The target was EIIBC-Fru from the Terrabacteria group.

Target sequence, possibly a single domain of the protein: MKVVAVTSCATGIAHTYMAAEAIMKVCKERGYKCKVEKQGALGLEDKLRDRDIKEADLIVFANDVGLTKAERFEPYKDKIFQTKPHEVIKDPNIIFSGK

Starting minibinder sequence: SRRLLRFLELLLSELQAMPNATPKELDRLFEEMEKEAIRMGVSKTDRDIVFGAVKSYHREQVKLQRAGELNLSKRQFVQQLIQFVRQIIAFVRQ

Here is the predicted structure of the unmutated complex.
């Protein structure tokens, strides 16, 4: 199973990074492949390629601000799980609640 | 948790004592701080997510500096990391 995610937090860059680590941790525990794009003050970090998005079985948005280049995900709306950075930091297993 | 907060305050103190540390010296500090976090009883979840975020941020700054997308002095580099740790401490205190 392949998971991709985008994290972005208005509160600060630390929350963006913690959310990314939380998602990667729960994917690793399940043996899933995972790539997380972080959006923030340093720009787009670990930017997802179109192929990454197309091949994903699950797409996670962990954001409390609008995402940069969100149109990339429009064809795949049915795969998107929408959450907030602090929620996924608190309990990253919520990203699998629809499965 | 109180253990996580103590660890983060120790990490902040160690960084403040090394204002001109190179990326390699910071890598060595993080290796020692992982051992110290274990000794202090910081949970694996907190080490993976919270301390993991610190290490990931450091790695990205190194990557951007090497690529020429940051242009920070040694002091500025360490200062950015200190600011990141302070944000985490503020979050944990909530």
């Amino acid at each position: 199973m392949k998971v991709v995610a985008v994290t972005s937090c208005a509160t600060g860059i630390a929350h963006t990074y913690m959310a990314a680590e939380a998602i990667m941790k729960v994917c690793k525990e399940r043996g899933y492949k995972c790539k997380v794009e972080k959006q923030g003050a340093l720009g787009l970090e670990d930017k997802l390629r179109d192929r990454d998005i197309k091949e994903a079985d699950l797409i996670v948005f962990a954001n409390d601000v609008g995402l940069t280049k969100a149109e990339r995900f429009e064809p795949y709306k049915d795969k998107i799980f929408q959450t907030k950075p602090h929620e996924v930091i608190k309990d990253p297993n919520i990203i699998f609640s629809g499965k | 948790s109180r253990r996580l907060l103590r660890f983060l305050e120790l990490l902040l103190s160690e960084l403040q004592a090394m204002p001109n540390a190179t990326p390699k010296e910071l890598d060595r500090l993080f290796e020692e701080m992982e051992k110290e976090a274990i000794r202090m009883g910081v949970s694996k979840t907190d080490r993976d997510i919270v301390f993991g975020a610190v290490k990931s941020y450091h790695r990205e700054q190194v990557k951007l500096q090497r690529a020429g997308e940051l242009n920070l002095s040694k002091r500025q580099f360490v200062q950015q990391l200190i600011q990141f740790v302070r944000q985490i401490i503020a979050f944990v205190r909530q």

All structures and outcomes here were computed, so each verdict reflects a predicted interface and not a measured affinity.

The first mutant, Q87E in helix 4 of the binder, was predicted to be beneficial. Gln87 had rested against the target's Ala14 and hydrogen-bonded to the backbone of Ile13 and Ala14. Glu87 kept these contacts, added hydrogen bonds to the backbone and side chain of the target's His15, and also lay against Gly12 and His15. This stretch begins a target helix, where exposed backbone amides generally welcome a negative charge, so the carboxylate probably made a better cap than the neutral amide. The mutant became the reference, the design on which further mutations were made and judged.

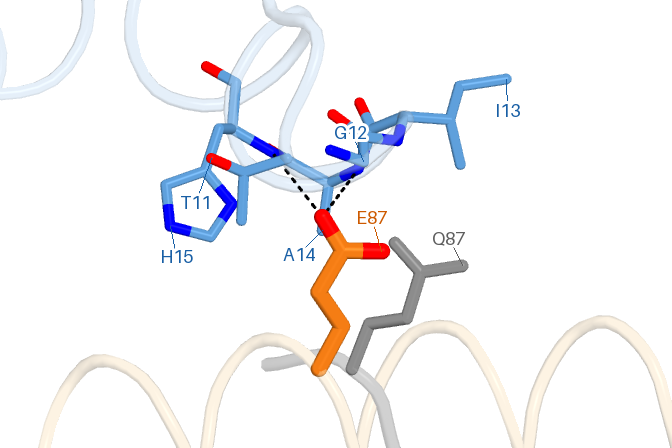
Q87E beside target residues Thr11 to His15, with the old side chain in gray, the new one in orange and the target's residues in blue. Dashes in these pictures mark polar contacts in a single prediction; the text follows the consensus of the predictions, so the two can differ.

With A53K, in helix 3, the modelled interface deteriorated sharply. Ala53 had sat against the target's Tyr17 and Met18, whereas the lysine mutant could not be placed on the target with confidence. There were thus no new contacts to inspect, but a long, charged side chain plausibly did not fit where a methyl group had met two large, mostly nonpolar residues.

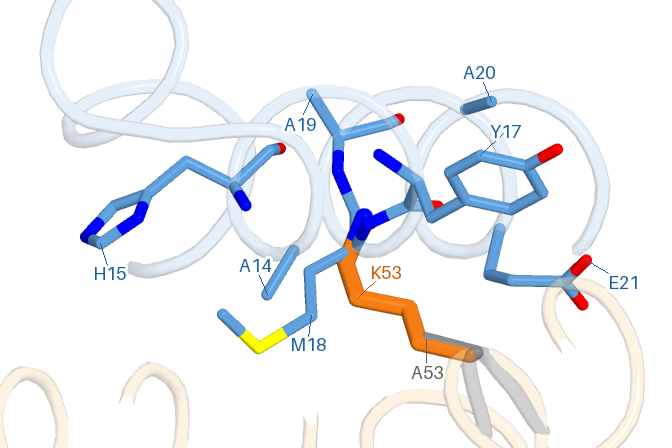
A53K laid onto the earlier design's pose, with target residues including Tyr17, Met18 and Glu21.

E60L, further along helix 3, was predicted to weaken binding greatly. Glu60 had lain against the target's Glu45, and leucine kept that contact while removing the pairing of like charges. Meanwhile, the binder's Glu87 lost its hydrogen bonds and packing with the target's His15. Leucine gained no nonpolar partner, which may have mattered, but the contacts did not clearly explain so large a decline.

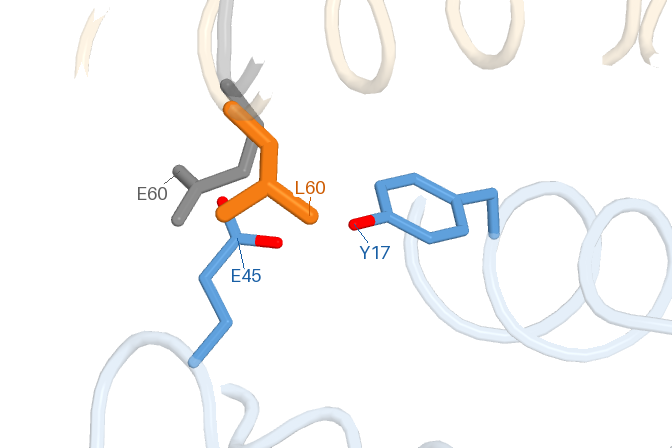
E60L with the target's Tyr17 and Glu45.

The next mutant combined S56Y with E87K and was predicted to be strongly deleterious. In the reference, Ser56 touched the target's Tyr17 and Glu87 capped the target helix; the mutant had no reliable binding pose. Lysine cannot accept hydrogen bonds from backbone amides, and tyrosine may have crowded Tyr17, although the two effects could not be separated.

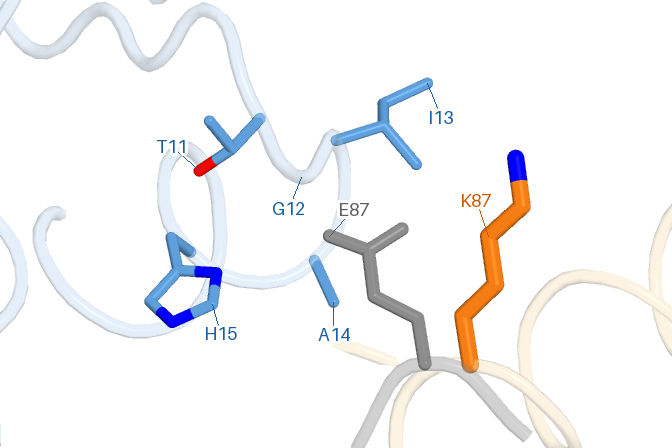
E87K with target residues Thr11 to His15.

When I49V and F91H were made together, the modelled interface deteriorated. In helix 3, Val49 still met the target's Met18, Glu21 and Ala22 but no longer reached Lys25. In helix 4, His91 stayed against the target's His15 and Met18 and gained a hydrogen bond to His15, while losing the contact Phe91 had made with Ile89. The binder's Val50 also came away from Met18, and its Glu87 lost part of its hold on His15. The new hydrogen bond apparently did not repay the lost packing, though neither mutation could be blamed alone.

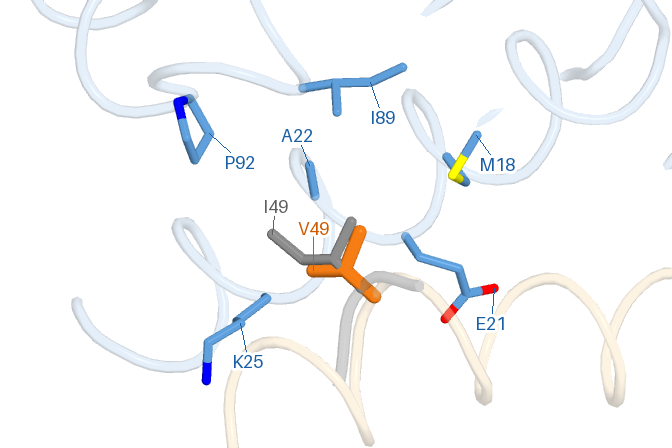
I49V among target residues including Met18, Glu21, Ala22 and Lys25.

A large loss of binding was predicted for E87V. Valine only grazed the target's Ala14, and its side chain could make none of the glutamate's hydrogen bonds. Further along helix 4, Ile88 left the target's Met18 and Phe91 left its Ile89. The binder's Lys63 gained a salt bridge to the target's Asp46, but the binder's Glu60 also drew near that acid. This single mutation suggested that polar contacts at position 87 helped seat helix 4 as a whole.

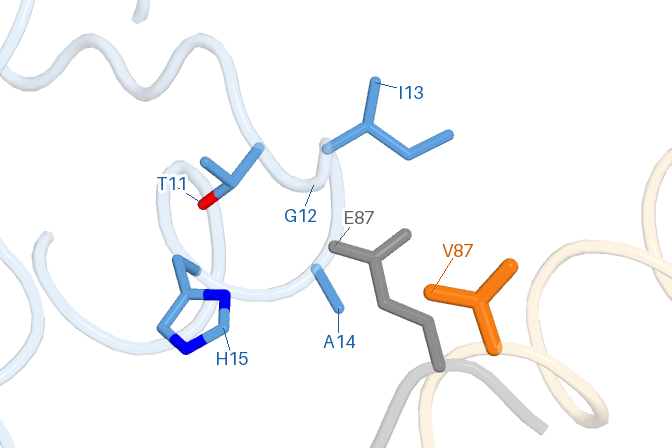
E87V beside the target's Gly12, Ile13, Ala14 and His15.

A53E was predicted to be highly deleterious. The snug contact of Ala53 with the target's Tyr17 and Met18 gave way to a complex too uncertain to interpret. Since both charges had now fared badly here, the sign of the charge was unlikely to be the issue; added size, or burial of any charge, seemed more probable.

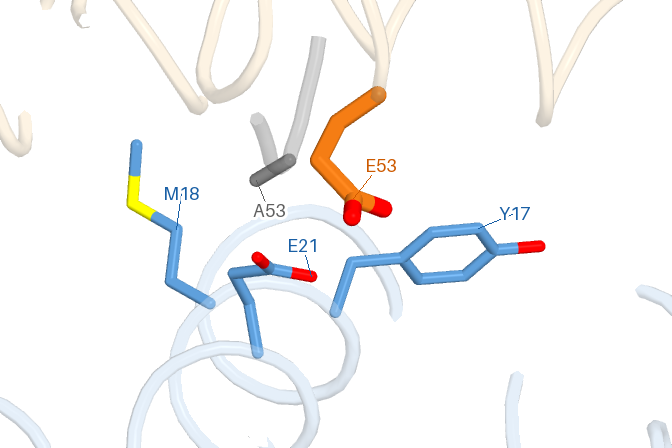
A53E with the target's Tyr17, Met18 and Glu21.

An aromatic residue at the same site, A53Y, made the modelled interface deteriorate severely. Tyrosine is uncharged and could in principle pack well with the target's Tyr17 and Met18, yet no dependable pose emerged. The simplest reading of all three substitutions was steric: helix 3 approached the target so closely here that only a small side chain fitted.

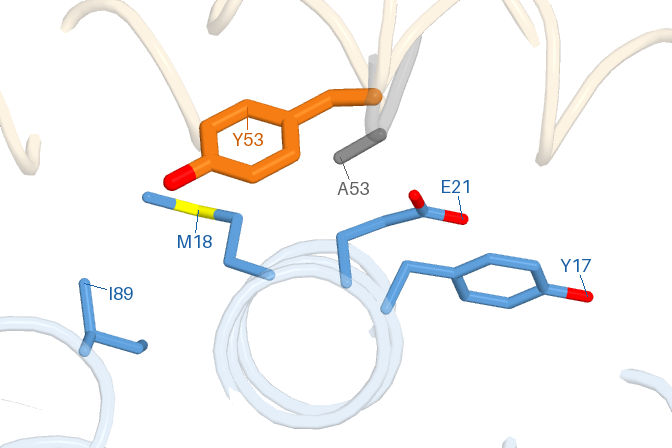
A53Y with the target's Tyr17, Met18, Glu21 and Ile89.

Q61L, in helix 3, was predicted to strengthen binding. Gln61 had made no consistent contact with the target, whereas Leu61 settled against Leu42 in a target loop. The binder's Leu64 had touched that residue in the starting design, so the new leucine probably enlarged a small hydrophobic cluster. The reference now carried Q87E and Q61L.

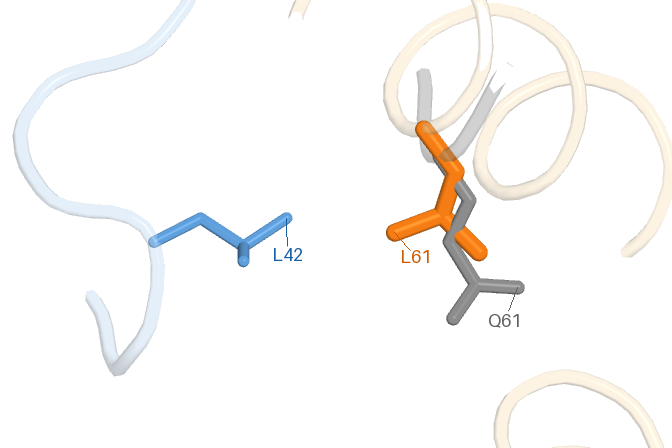
Q61L and the target's Leu42.

Against this new reference, Y57E was predicted to be very deleterious. Tyr57 had reached from helix 3 to the target's Ile13, Tyr17 and Leu42, bridging the helix and the loop. With glutamate there, the binder found no well-defined position. The mutation presumably removed a broad packing surface and put a charge against a largely nonpolar patch.

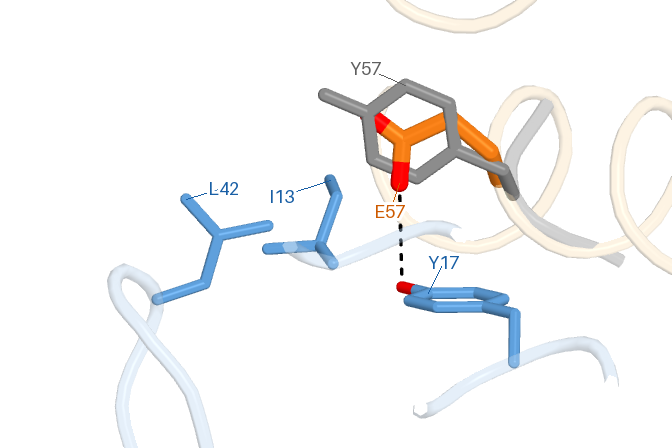
Y57E with the target's Ile13, Tyr17 and Leu42.

Pairing I49N with F91K weakened predicted binding drastically. Ile49 had lain along the target's Met18, Glu21, Ala22 and Lys25, and Phe91 against its His15, Met18 and Ile89, but the mutant gave no trustworthy complex. The decline exceeded that of the milder valine and histidine pair, consistent with a need for nonpolar packing at one or both positions.

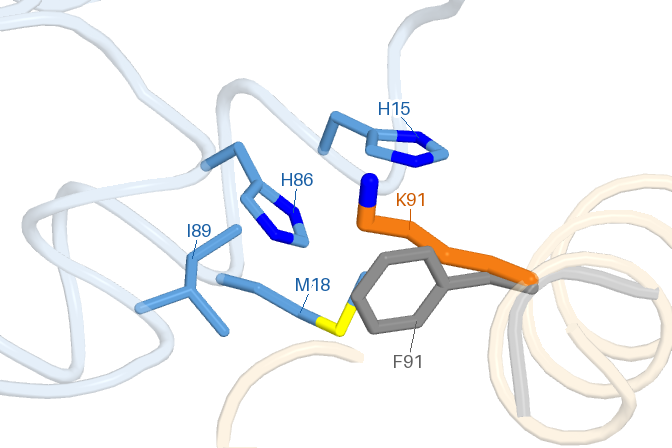
F91K laid onto the earlier design's pose, with the target's His15, Met18, His86 and Ile89.

The single mutation I49R caused the modelled interface to deteriorate markedly. Arg49 kept contact with the target's Ala22 and reached Pro92, but gave up Met18, Glu21 and Lys25, forming no salt bridge in return. The binder's Thr45 also lost the target's Lys25, and Glu87 lost its bond to the target backbone at His15. Position 49 therefore mattered in its own right, and seemed to prefer a compact hydrophobic residue to a long, charged one.

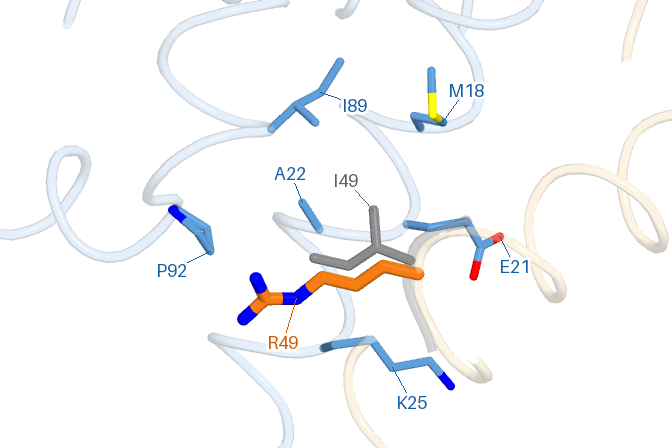
I49R among target residues including Met18, Ala22, Lys25 and Pro92.

For F84K, in helix 4, the prediction was strongly deleterious. Phe84 had covered the target's Ile13, Ala14 and Tyr17, next to the backbone held by the binder's Glu87, and the lysine mutant could not be positioned reliably. Burying a charge on that hydrophobic surface was the likely cost.

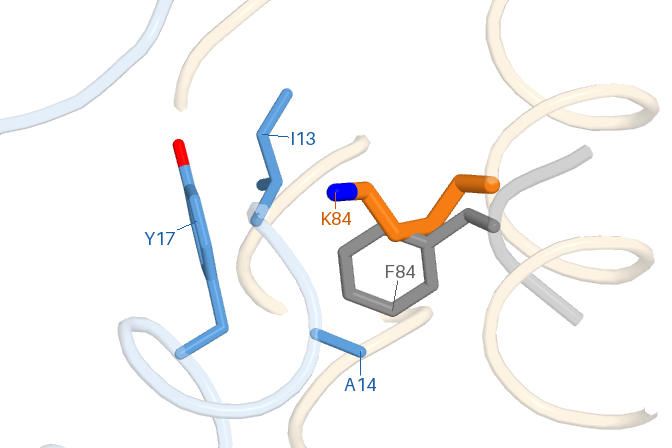
F84K with the target's Ile13, Ala14 and Tyr17.

V50F and E60Q were introduced together in helix 3, and the modelled interface improved. Val50 had only brushed the target's Met18, while Phe50 packed against both Met18 and Ile89. Gln60 kept contact with the target's Glu45, added Leu42, and removed the negative charge that Glu60 had held near Glu45 and Asp46. Fuller packing, reduced repulsion or both could have been responsible. The binder's Glu87 lost its contacts with the target's His15, just as in E60L, so that loss alone was unlikely to explain the earlier decline. Both mutations joined the reference.

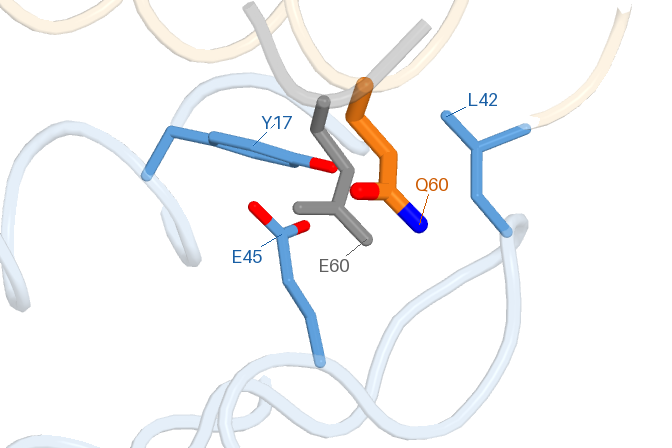
E60Q with the target's Tyr17, Leu42 and Glu45.

The combination of K44Q and Q60Y was predicted to be neutral. In helix 3, Lys44 had sat near the like-charged Lys25 of the target, which Gln44 merely skimmed. Tyr60 met the target's Leu42 and Glu45 as glutamine had, but the binder's Tyr57 and Leu61 both lost Leu42. Relief of repulsion may have offset lost packing, or neither change may have mattered much. The reference was retained.

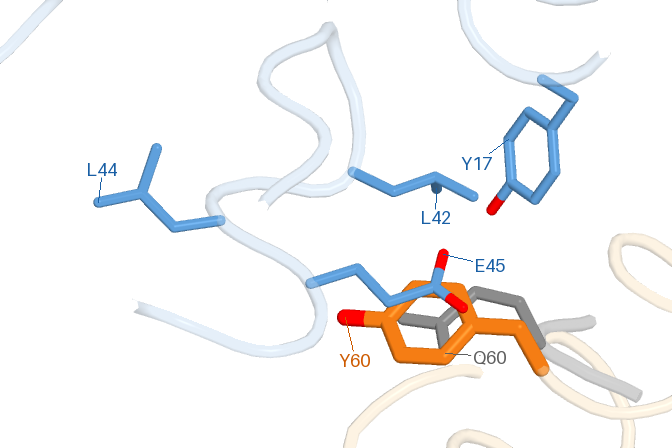
Q60Y with the target's Tyr17, Leu42, Leu44 and Glu45.

F84I left predicted binding essentially unchanged. Ile84 covered the same target residues as phenylalanine, Ile13, Ala14 and Tyr17, and the binder's Gln83 and Glu87 gained contacts with Ile13. Set beside F84K, this suggested that the site needed hydrophobic bulk but not necessarily an aromatic ring. The mutation was not carried forward.

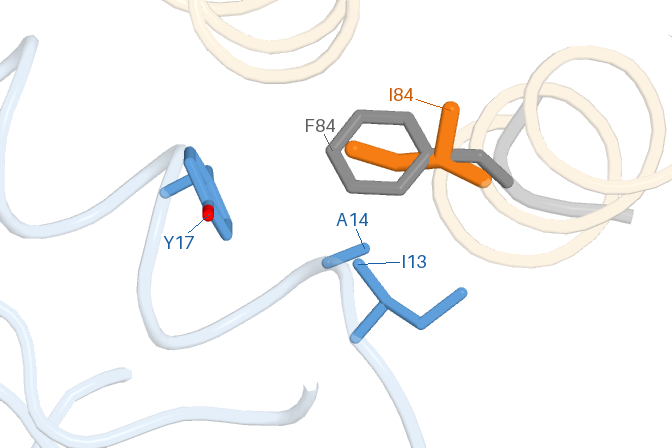
F84I with the target's Ile13, Ala14 and Tyr17.

The best design overall therefore carried V50F, E60Q, Q61L and Q87E. Its interface was modelled with confidence and was predicted to be far better than that of the starting design.

Final sequence: SRRLLRFLELLLSELQAMPNATPKELDRLFEEMEKEAIRMGVSKTDRDIFFGAVKSYHRQLVKLQRAGELNLSKRQFVQQLIQFVREIIAFVRQ

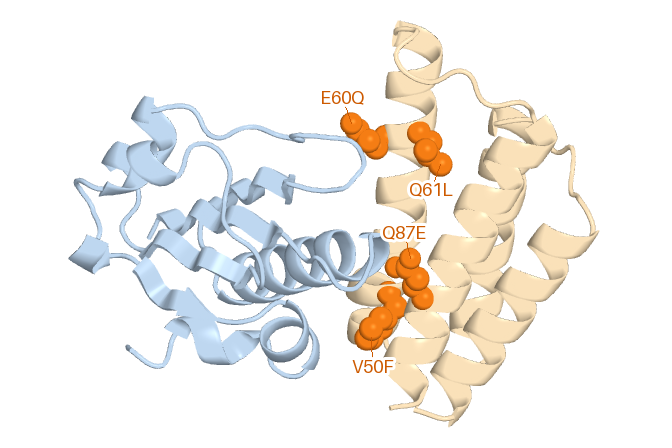
The whole final complex, with the target in pale blue, the binder in pale orange and the side chains that differ from the start as orange spheres.

Taken together, the predictions favored a binder whose helices 3 and 4 covered the target's Ile13, Ala14, Tyr17, Met18 and Ile89 with closely fitted, largely nonpolar side chains. On the binder, that meant a small alanine at 53, the broad ring of Tyr57, isoleucine at 49, and a hydrophobic residue at 84, where phenylalanine and isoleucine served about equally. Phe50 and Phe91 extended the cover over the target's Met18 and Ile89, although both were tested only in paired mutations. The favored polar anchor was Glu87, accepting hydrogen bonds from the target backbone at Ile13 and Ala14. Toward the target loop bearing Leu42 and Glu45, the predictions favored leucine at 61 and, in company with Phe50, glutamine at 60. They disfavored large side chains at 53, the charged residues tried at 49, 57 and 84, leucine in place of glutamate at 60, and a side chain at 87 unable to accept the backbone's hydrogen bonds.